YdeP is a putative helix-turn-helix transcriptional regulator from Bacillota. The site considered here joins an arginine-rich helical surface to a pair of strands and their connecting loop, which expose nonpolar side chains.

Target sequence: MEQSEGQCPVELTVSLIGGKWKLLILYQLDNHGTKRFNELRRIFPDITQRTLTRQLRELESDGLVDRKIFTEIPPKVEYSLSETGRSLVPILLQLKDWGISYREQDRLRVRDELK

Starting design, a 65-residue minibinder: SVKEILKDEDMAYMAGYAAEIYKEFRELNPKSKEENLAEFMMAISDDYSDDELEKIKIVLEAIDQ

Folding the sequences together gives this model.
């Protein structure tokens, strides 16, 4: 509880990118330079438009995602990682690697238990 | 009507977000209100269903009043 007088840096990180969707959205924006709202909806078929809208608003407000408005023809609205959001890419890749390793260890453990 | 549209909480939230983006679009696009509305609706046309687009347009028209 010594962290209660100021926010722990880990708690700050969780507040910025925690939950089911934010890390996944950031990962998708890293894999492809820009995405439209409907492209993100198609990637995440279980997300509601209200939830996706909220996630994007929060990511933008926290400075991790840029929304670009193009007024030229054809006009469009696109989302991409901000410079700050891009600085998370090495961390996202480490999370991916950890997940791969965890899944392999879990697979071997289950196989051993079946013996 | 706008009031009926905004009673649907999900639609109200989505239309509010669309209105925020629309206000930014107008600031970037020095054209008439009518031209801005038409062009913005084109910009989001692939992002929403036809029913959602119709409701968003009604809300944005009210903002332009």
């Amino acid at each position: 509880m010594e962290q209660s007088e100021g926010q722990c840096p880990v708690e700050l990180t969780v507040s910025l990118i925690g939950g089911k969707w934010k890390l996944l959205i950031l990962y998708q924006l890293d894999n492809h330079g820009t995405k439209r709202f409907n492209e993100l909806r198609r990637i995440f078929p279980d997300i509601t438009q209200r939830t996706l809208t909220r996630q994007l608003r929060e990511l933008e407000s926290d400075g991790l995602v840029d929304r670009k408005i193009f007024t030229e023809i054809p006009p469009k609205v696109e989302y991409s990682l901000s410079e700050t959001g891009r600085s998370l890419v090495p961390i996202l890749l480490q999370l991916k690697d950890w997940g791969i390793s965890y899944r392999e260890q879990d697979r071997l453990r289950v196989r051993d238990e079946l013996k | 009507s706008v009031k009926e549209i905004l009673k649907d909480e999900d639609m109200a939230y989505m239309a509010g977000y669309a209105a925020e983006i629309y206000k930014e679009f107008r600031e970037l696009n020095p054209k008439s209100k009518e031209e801005n509305l038409a062009e913005f609706m084109m910009a989001i046309s692939d992002d929403y269903s036809d029913d959602e687009l119709e409701k968003i347009k009604i809300v944005l028209e009210a903002i332009d009043q």

The binder's second helix spans the site. Its Asp10, Tyr13, Met14, Tyr17 and Glu20 face the target's helical surface, while its Ile21, Glu24, Phe25 and Leu28 gather around target Ile69. The third helix and the following loop reach target Pro75, Arg36 and Phe37. All structures and effects described here come from computational prediction, not measurement.

## Design 1: Y17N

The predicted effect of Y17N on binding, judged against the starting design, is a large reduction. Binder Tyr17 lies against target Thr53 and Arg57 and hydrogen-bonds to target Tyr79. Asparagine is probably too short to do the same, and the variant cannot be placed reliably on the target.

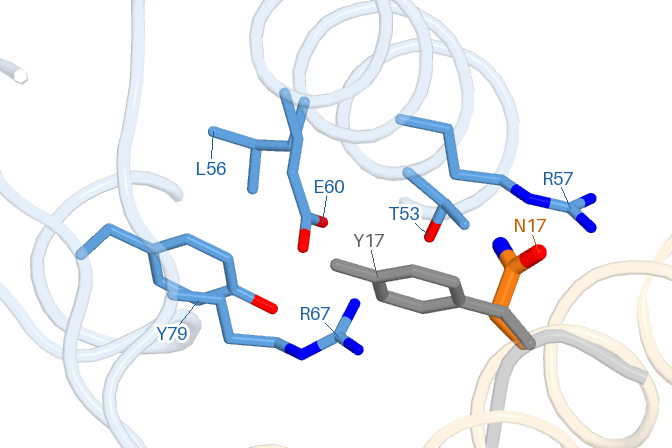
Y17N is overlaid on the earlier pose, with the old side chain gray, the new one orange, and target residues including Thr53, Arg57 and Tyr79 blue. Here and below, any dashes link polar atoms that lie close in one sampled model; some don't hold up in repeat predictions, and the text doesn't count them.

## Design 2: M14Q

For M14Q, the computed verdict is far worse. Binder Met14 rests against target Gln49, whereas the glutamine variant has no dependable docking position. The two side chains are similar in size, so the added polarity is the likely cost.

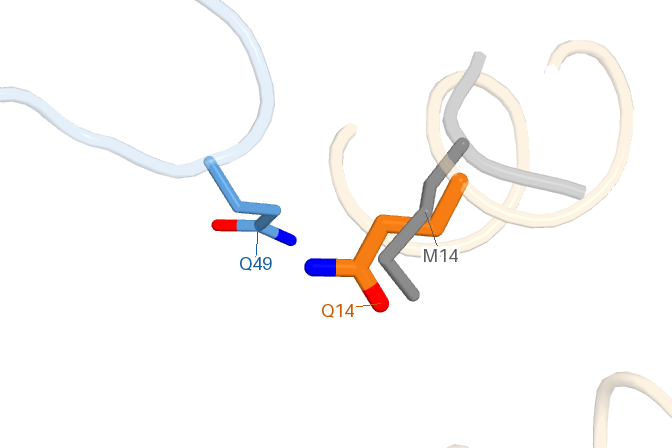
M14Q is overlaid on the earlier pose beside target Gln49.

## Design 3: Y13E

Predicted affinity with Y13E is improved. Binder Tyr13 lies among target Arg50, Thr53, Arg54 and Arg57. Glutamate keeps contact with Arg50 and Thr53 and adds a salt bridge to Arg57, suggesting that this positive patch prefers a complementary charge to a ring. Binder Tyr17 also settles against target Tyr79, and binder Tyr48 against target Phe37. This design becomes the current lead.

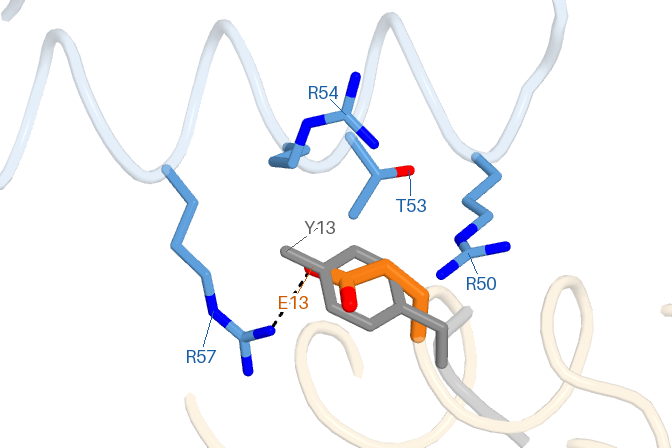
Y13E is shown with target Arg50, Thr53, Arg54 and Arg57.

## Design 4: A43E and E52H

Against the current lead, A43E with E52H brings a large reduction in modelled binding. Binder Ala43, in the third helix, nestles against target Pro75 and Lys76 and makes a backbone hydrogen bond to target Arg36. Binder Glu52, in the fourth, hydrogen-bonds to target Gln49. No credible complex emerges, and either substitution could be responsible.

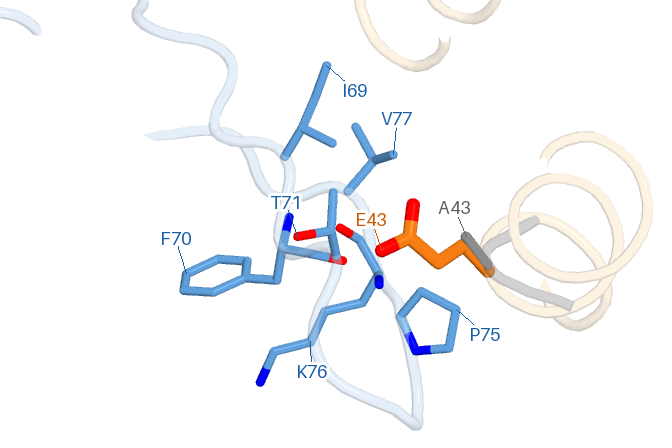
A43E is overlaid on the earlier pose near target Pro75, Lys76 and Val77.

## Design 5: L28F and A43V

The pair L28F and A43V is predicted to be far worse. Both enlarge binder side chains that already touch the target, Leu28 at target Ile69 and Ala43 at target Pro75 and Lys76. Crowding is plausible, but the variant's placement is too uncertain to show where.

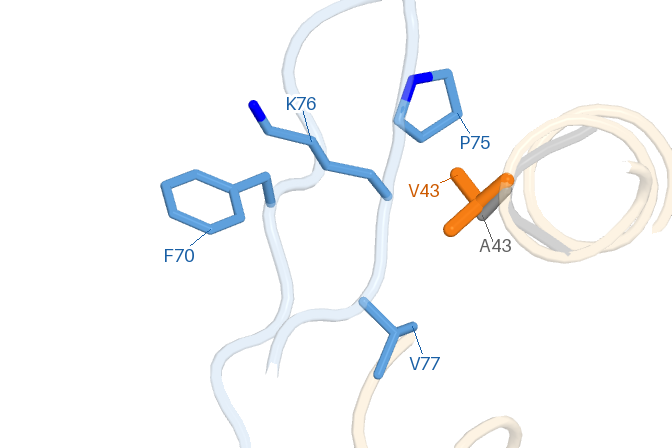
A43V is overlaid on the earlier pose near target Phe70, Pro75 and Lys76.

## Design 6: M14I, E39L and S45A

Expected affinity with M14I, E39L and S45A is improved. Binder Ile14 preserves the contact with target Gln49 and, unlike glutamine, stays nonpolar. In the binder's third helix, Glu39 only grazes target Thr71 and Pro75, whereas Leu39 meets target Ile73 and Pro75, a reasonable hydrophobic match. Binder loop position 45 makes no lasting contact either way, while binder Tyr17 gains packing against target Glu60. The credit cannot be divided, and all three substitutions enter the current lead.

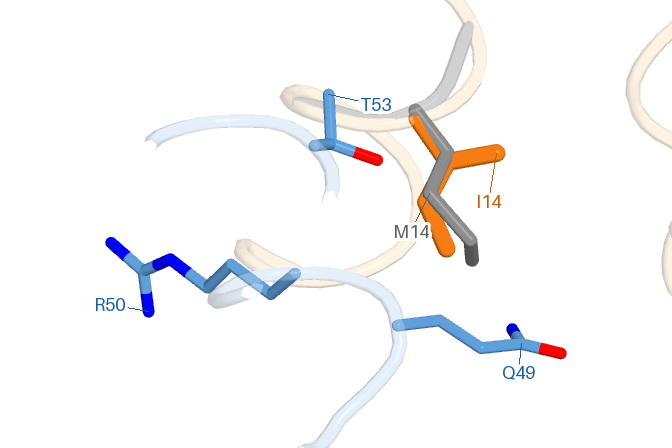
M14I is shown with target Gln49, Arg50 and Thr53.

## Design 7: E13I, I21D and L39E

The computed effect of E13I, I21D and L39E is a large reduction in binding. The binder gives up the glutamate that pairs with target Arg57, and places charges where its Ile21 touches target Arg67, Ile69 and Val77 and its Leu39 touches target Ile73 and Pro75. Each could hurt, and no reliable complex is available to distinguish them.

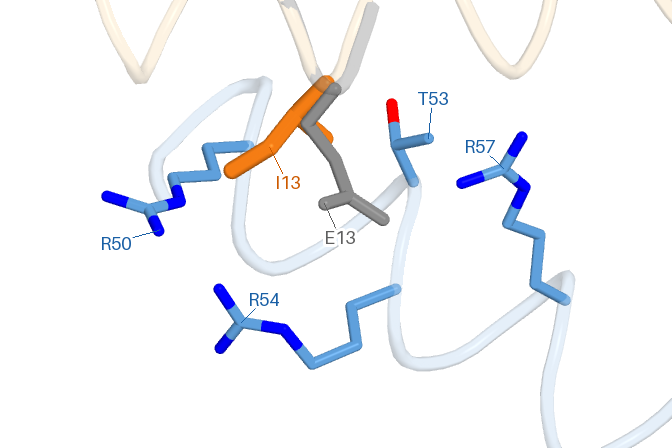
E13I is overlaid on the earlier pose among target Arg50, Arg54 and Arg57.

## Design 8: E13D and Y17W

For E13D with Y17W, the prediction is worse. The binder's shorter Asp13 pairs with target Arg50 and Arg54 instead of Arg57 and leaves Thr53. Binder Trp17 spreads onto target Phe37 and Leu56 but lacks tyrosine's hydrogen bonds to target Glu60 and Tyr79. The new contacts may not repay these losses, though neither substitution is tested alone.

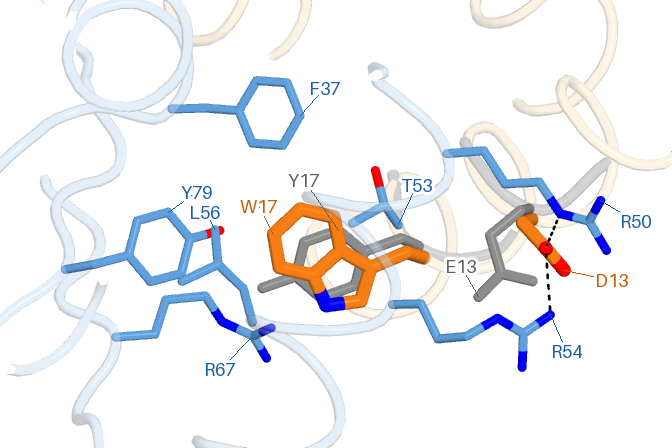
Y17W and E13D are shown with target Phe37, Arg50, Arg54, Leu56 and Tyr79.

## Design 9: I21W and A43L

Modelled affinity with I21W and A43L is severely compromised. Binder Ile21 fits against the target's strands, and binder Ala43 against target Pro75 and Lys76. Extra bulk at either position may hold the surfaces apart, consistent with the lack of a well-defined complex.

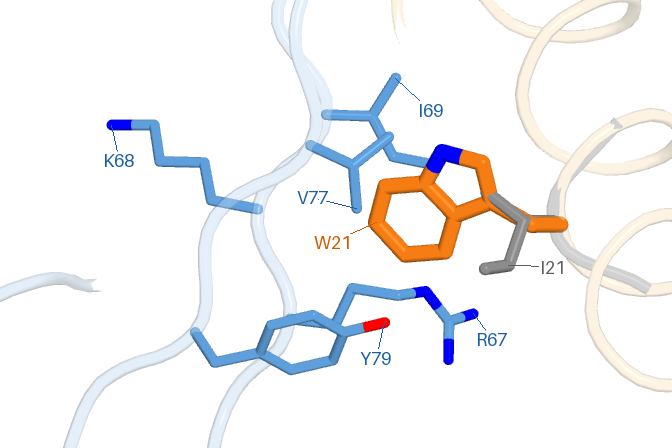
I21W is overlaid on the earlier pose near target Arg67, Ile69 and Val77.

## Design 10: I21T, F25P and L28S

Together, I21T, F25P and L28S greatly reduce predicted binding. The original binder residues all cover target Ile69, with Phe25 extending to target Thr71 and Pro75. The variant finds no convincing position, perhaps because it loses this hydrophobic cover or because proline distorts the second helix.

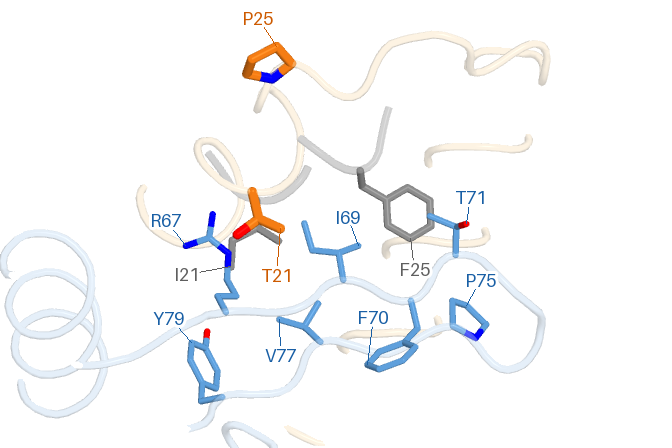
I21T and F25P are overlaid on the earlier pose near target Ile69, Thr71 and Pro75.

## Design 11: E52Q and D64N

The computed verdict on E52Q with D64N is far better. Both remove a negative charge from the binder's fourth helix. Gln52 retains the hydrogen bond to target Gln49, and position 64 has no persistent target contact before or after. Binder Asp47 shifts a backbone hydrogen bond from target Arg41 to Gln49. These modest changes do not explain so large a gain. Both substitutions join the current lead.

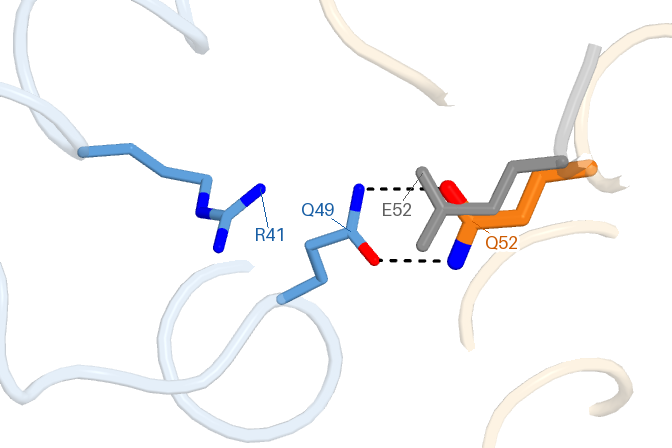
E52Q is shown with target Arg41 and Gln49.

## Design 12: D47Y

Predicted affinity with D47Y is severely compromised. In the binder's loop, Asp47 touches target Phe37 and hydrogen-bonds to the backbone of target Asn38. Tyrosine touches both but loses that bond. Binder Leu39 and Tyr48 also part from target Pro75 and Phe37, respectively, and binder Ala43 loses its bond to target Arg36. The compact aspartate appears to anchor the surrounding interface.

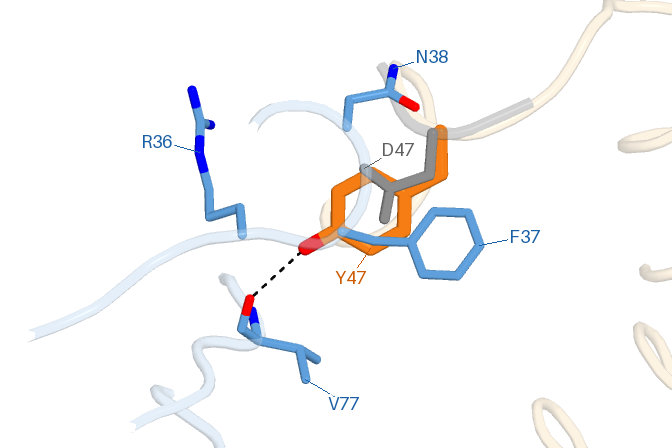
D47Y is shown with target Arg36, Phe37 and Asn38.

## Design 13: E24D

The modelled effect of E24D on binding is roughly neutral. Binder Asp24 keeps the salt bridge to target Arg67 but no longer touches target Ile69, suggesting that charge matters more than length here. The current lead retains Glu24.

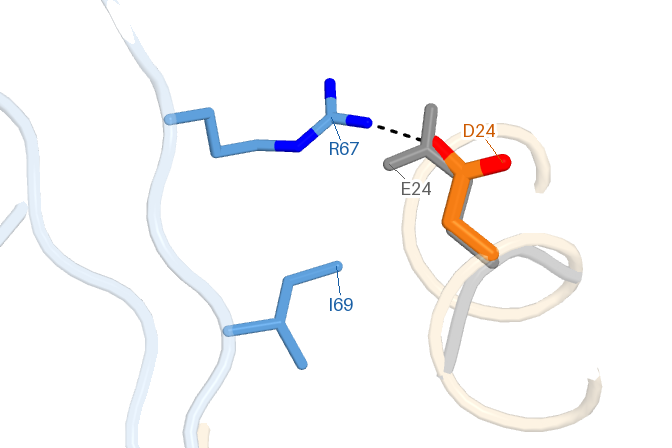
E24D is shown with target Arg67 and Ile69.

## Design 14: E24D and D47E

E24D combined with D47E is predicted to be worse. Since E24D alone changes little, D47E is the likelier cause. Binder Glu47 gains a salt bridge to target Arg36 but loses the bond to the target's Asn38 backbone, and binder Tyr48 leaves target Phe37. As with D47Y, aspartate's precise geometry seems to matter.

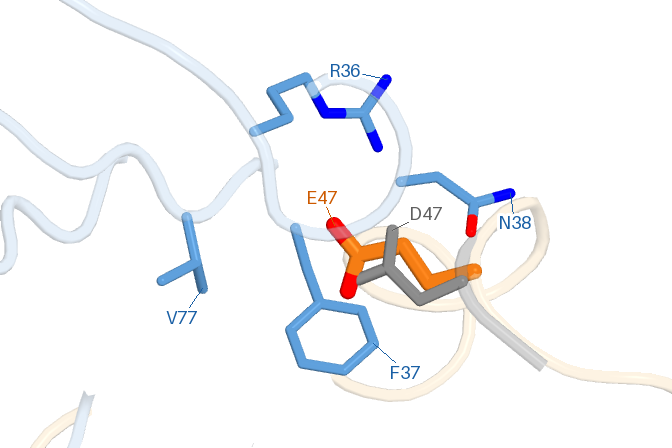
D47E is shown with target Arg36, Phe37 and Asn38.

## Design 15: E13D and E24R

Expected affinity with E13D and E24R is severely compromised. In the current lead, Glu13 pairs with target Arg54 and Arg57, whereas Asp13 pairs with Arg50 and Arg54. Binder Arg24 still touches target Ile69 but loses the salt bridge to target Arg67, which it may repel. Binder Tyr17 also loses its hydrogen bond to target Glu60, and binder Tyr48 leaves target Gln49. Both substitutions may contribute.

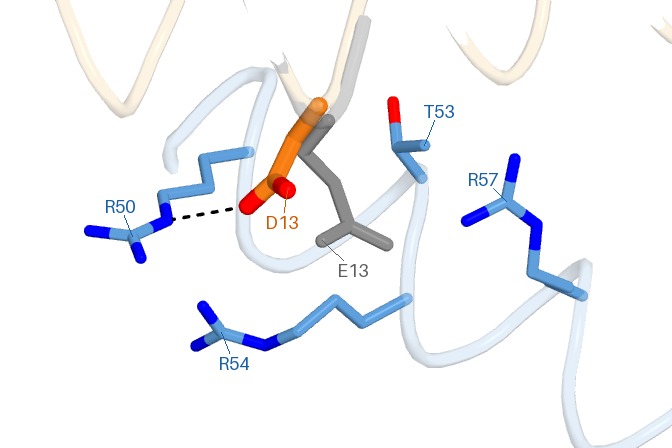
E13D is shown with target Arg50, Thr53, Arg54 and Arg57.

## Design 16: Y17L, D47S and Q52E

The effect of Y17L, D47S and Q52E is a large reduction in computed binding. Binder Leu17 has no hydroxyl for target Glu60 and Tyr79, binder Ser47 may miss the target's Asn38 backbone, and binder Glu52 restores a charge beside target Gln49. Without a trustworthy complex, these remain possibilities.

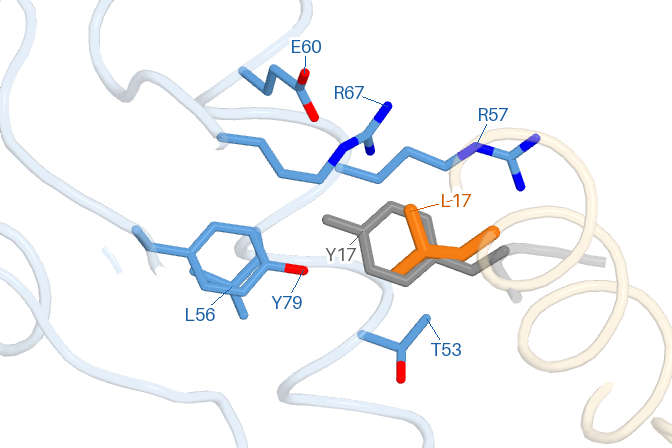
Y17L is overlaid on the earlier pose near target Thr53, Glu60 and Tyr79.

## What YdeP asks of a binder

Design 11 is the best overall, carrying Y13E, M14I, E39L, S45A, E52Q and D64N. Its interface is modelled with confidence, and it is predicted to bind far better than the starting design.

Final sequence: SVKEILKDEDMAEIAGYAAEIYKEFRELNPKSKEENLALFMMAIADDYSDDQLEKIKIVLEAINQ

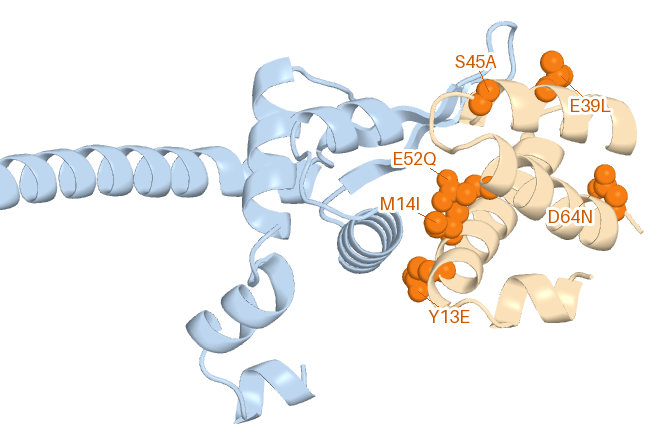
The final complex shows the target in pale blue and the binder in pale orange, with substituted side chains as orange spheres.

The predictions favor acidic binder residues opposite the target's arginines: glutamate at 13 and either glutamate or aspartate at 24. The binder's Glu9, Asp10, Glu20 and Asp46 also form salt bridges, although they are never varied. Tyrosine is preferred at binder position 17, where it combines packing with hydrogen bonds, and aspartate at 47, where it bonds to the target's backbone.

Nonpolar side chains are favored at binder position 14 and across the target's strands and loop, which the binder covers with Ile21, Phe25, Leu28, Leu39 and a small Ala43. Neutral amides at binder positions 52 and 64 are favored as a pair.

The predictions argue against glutamine at 14 and against replacing Tyr17 or Asp47. With less certainty, because the substitutions come in groups, they also discourage enlarging position 43, making position 21 polar or bulky, putting proline in the second helix, and placing a positive charge at 24.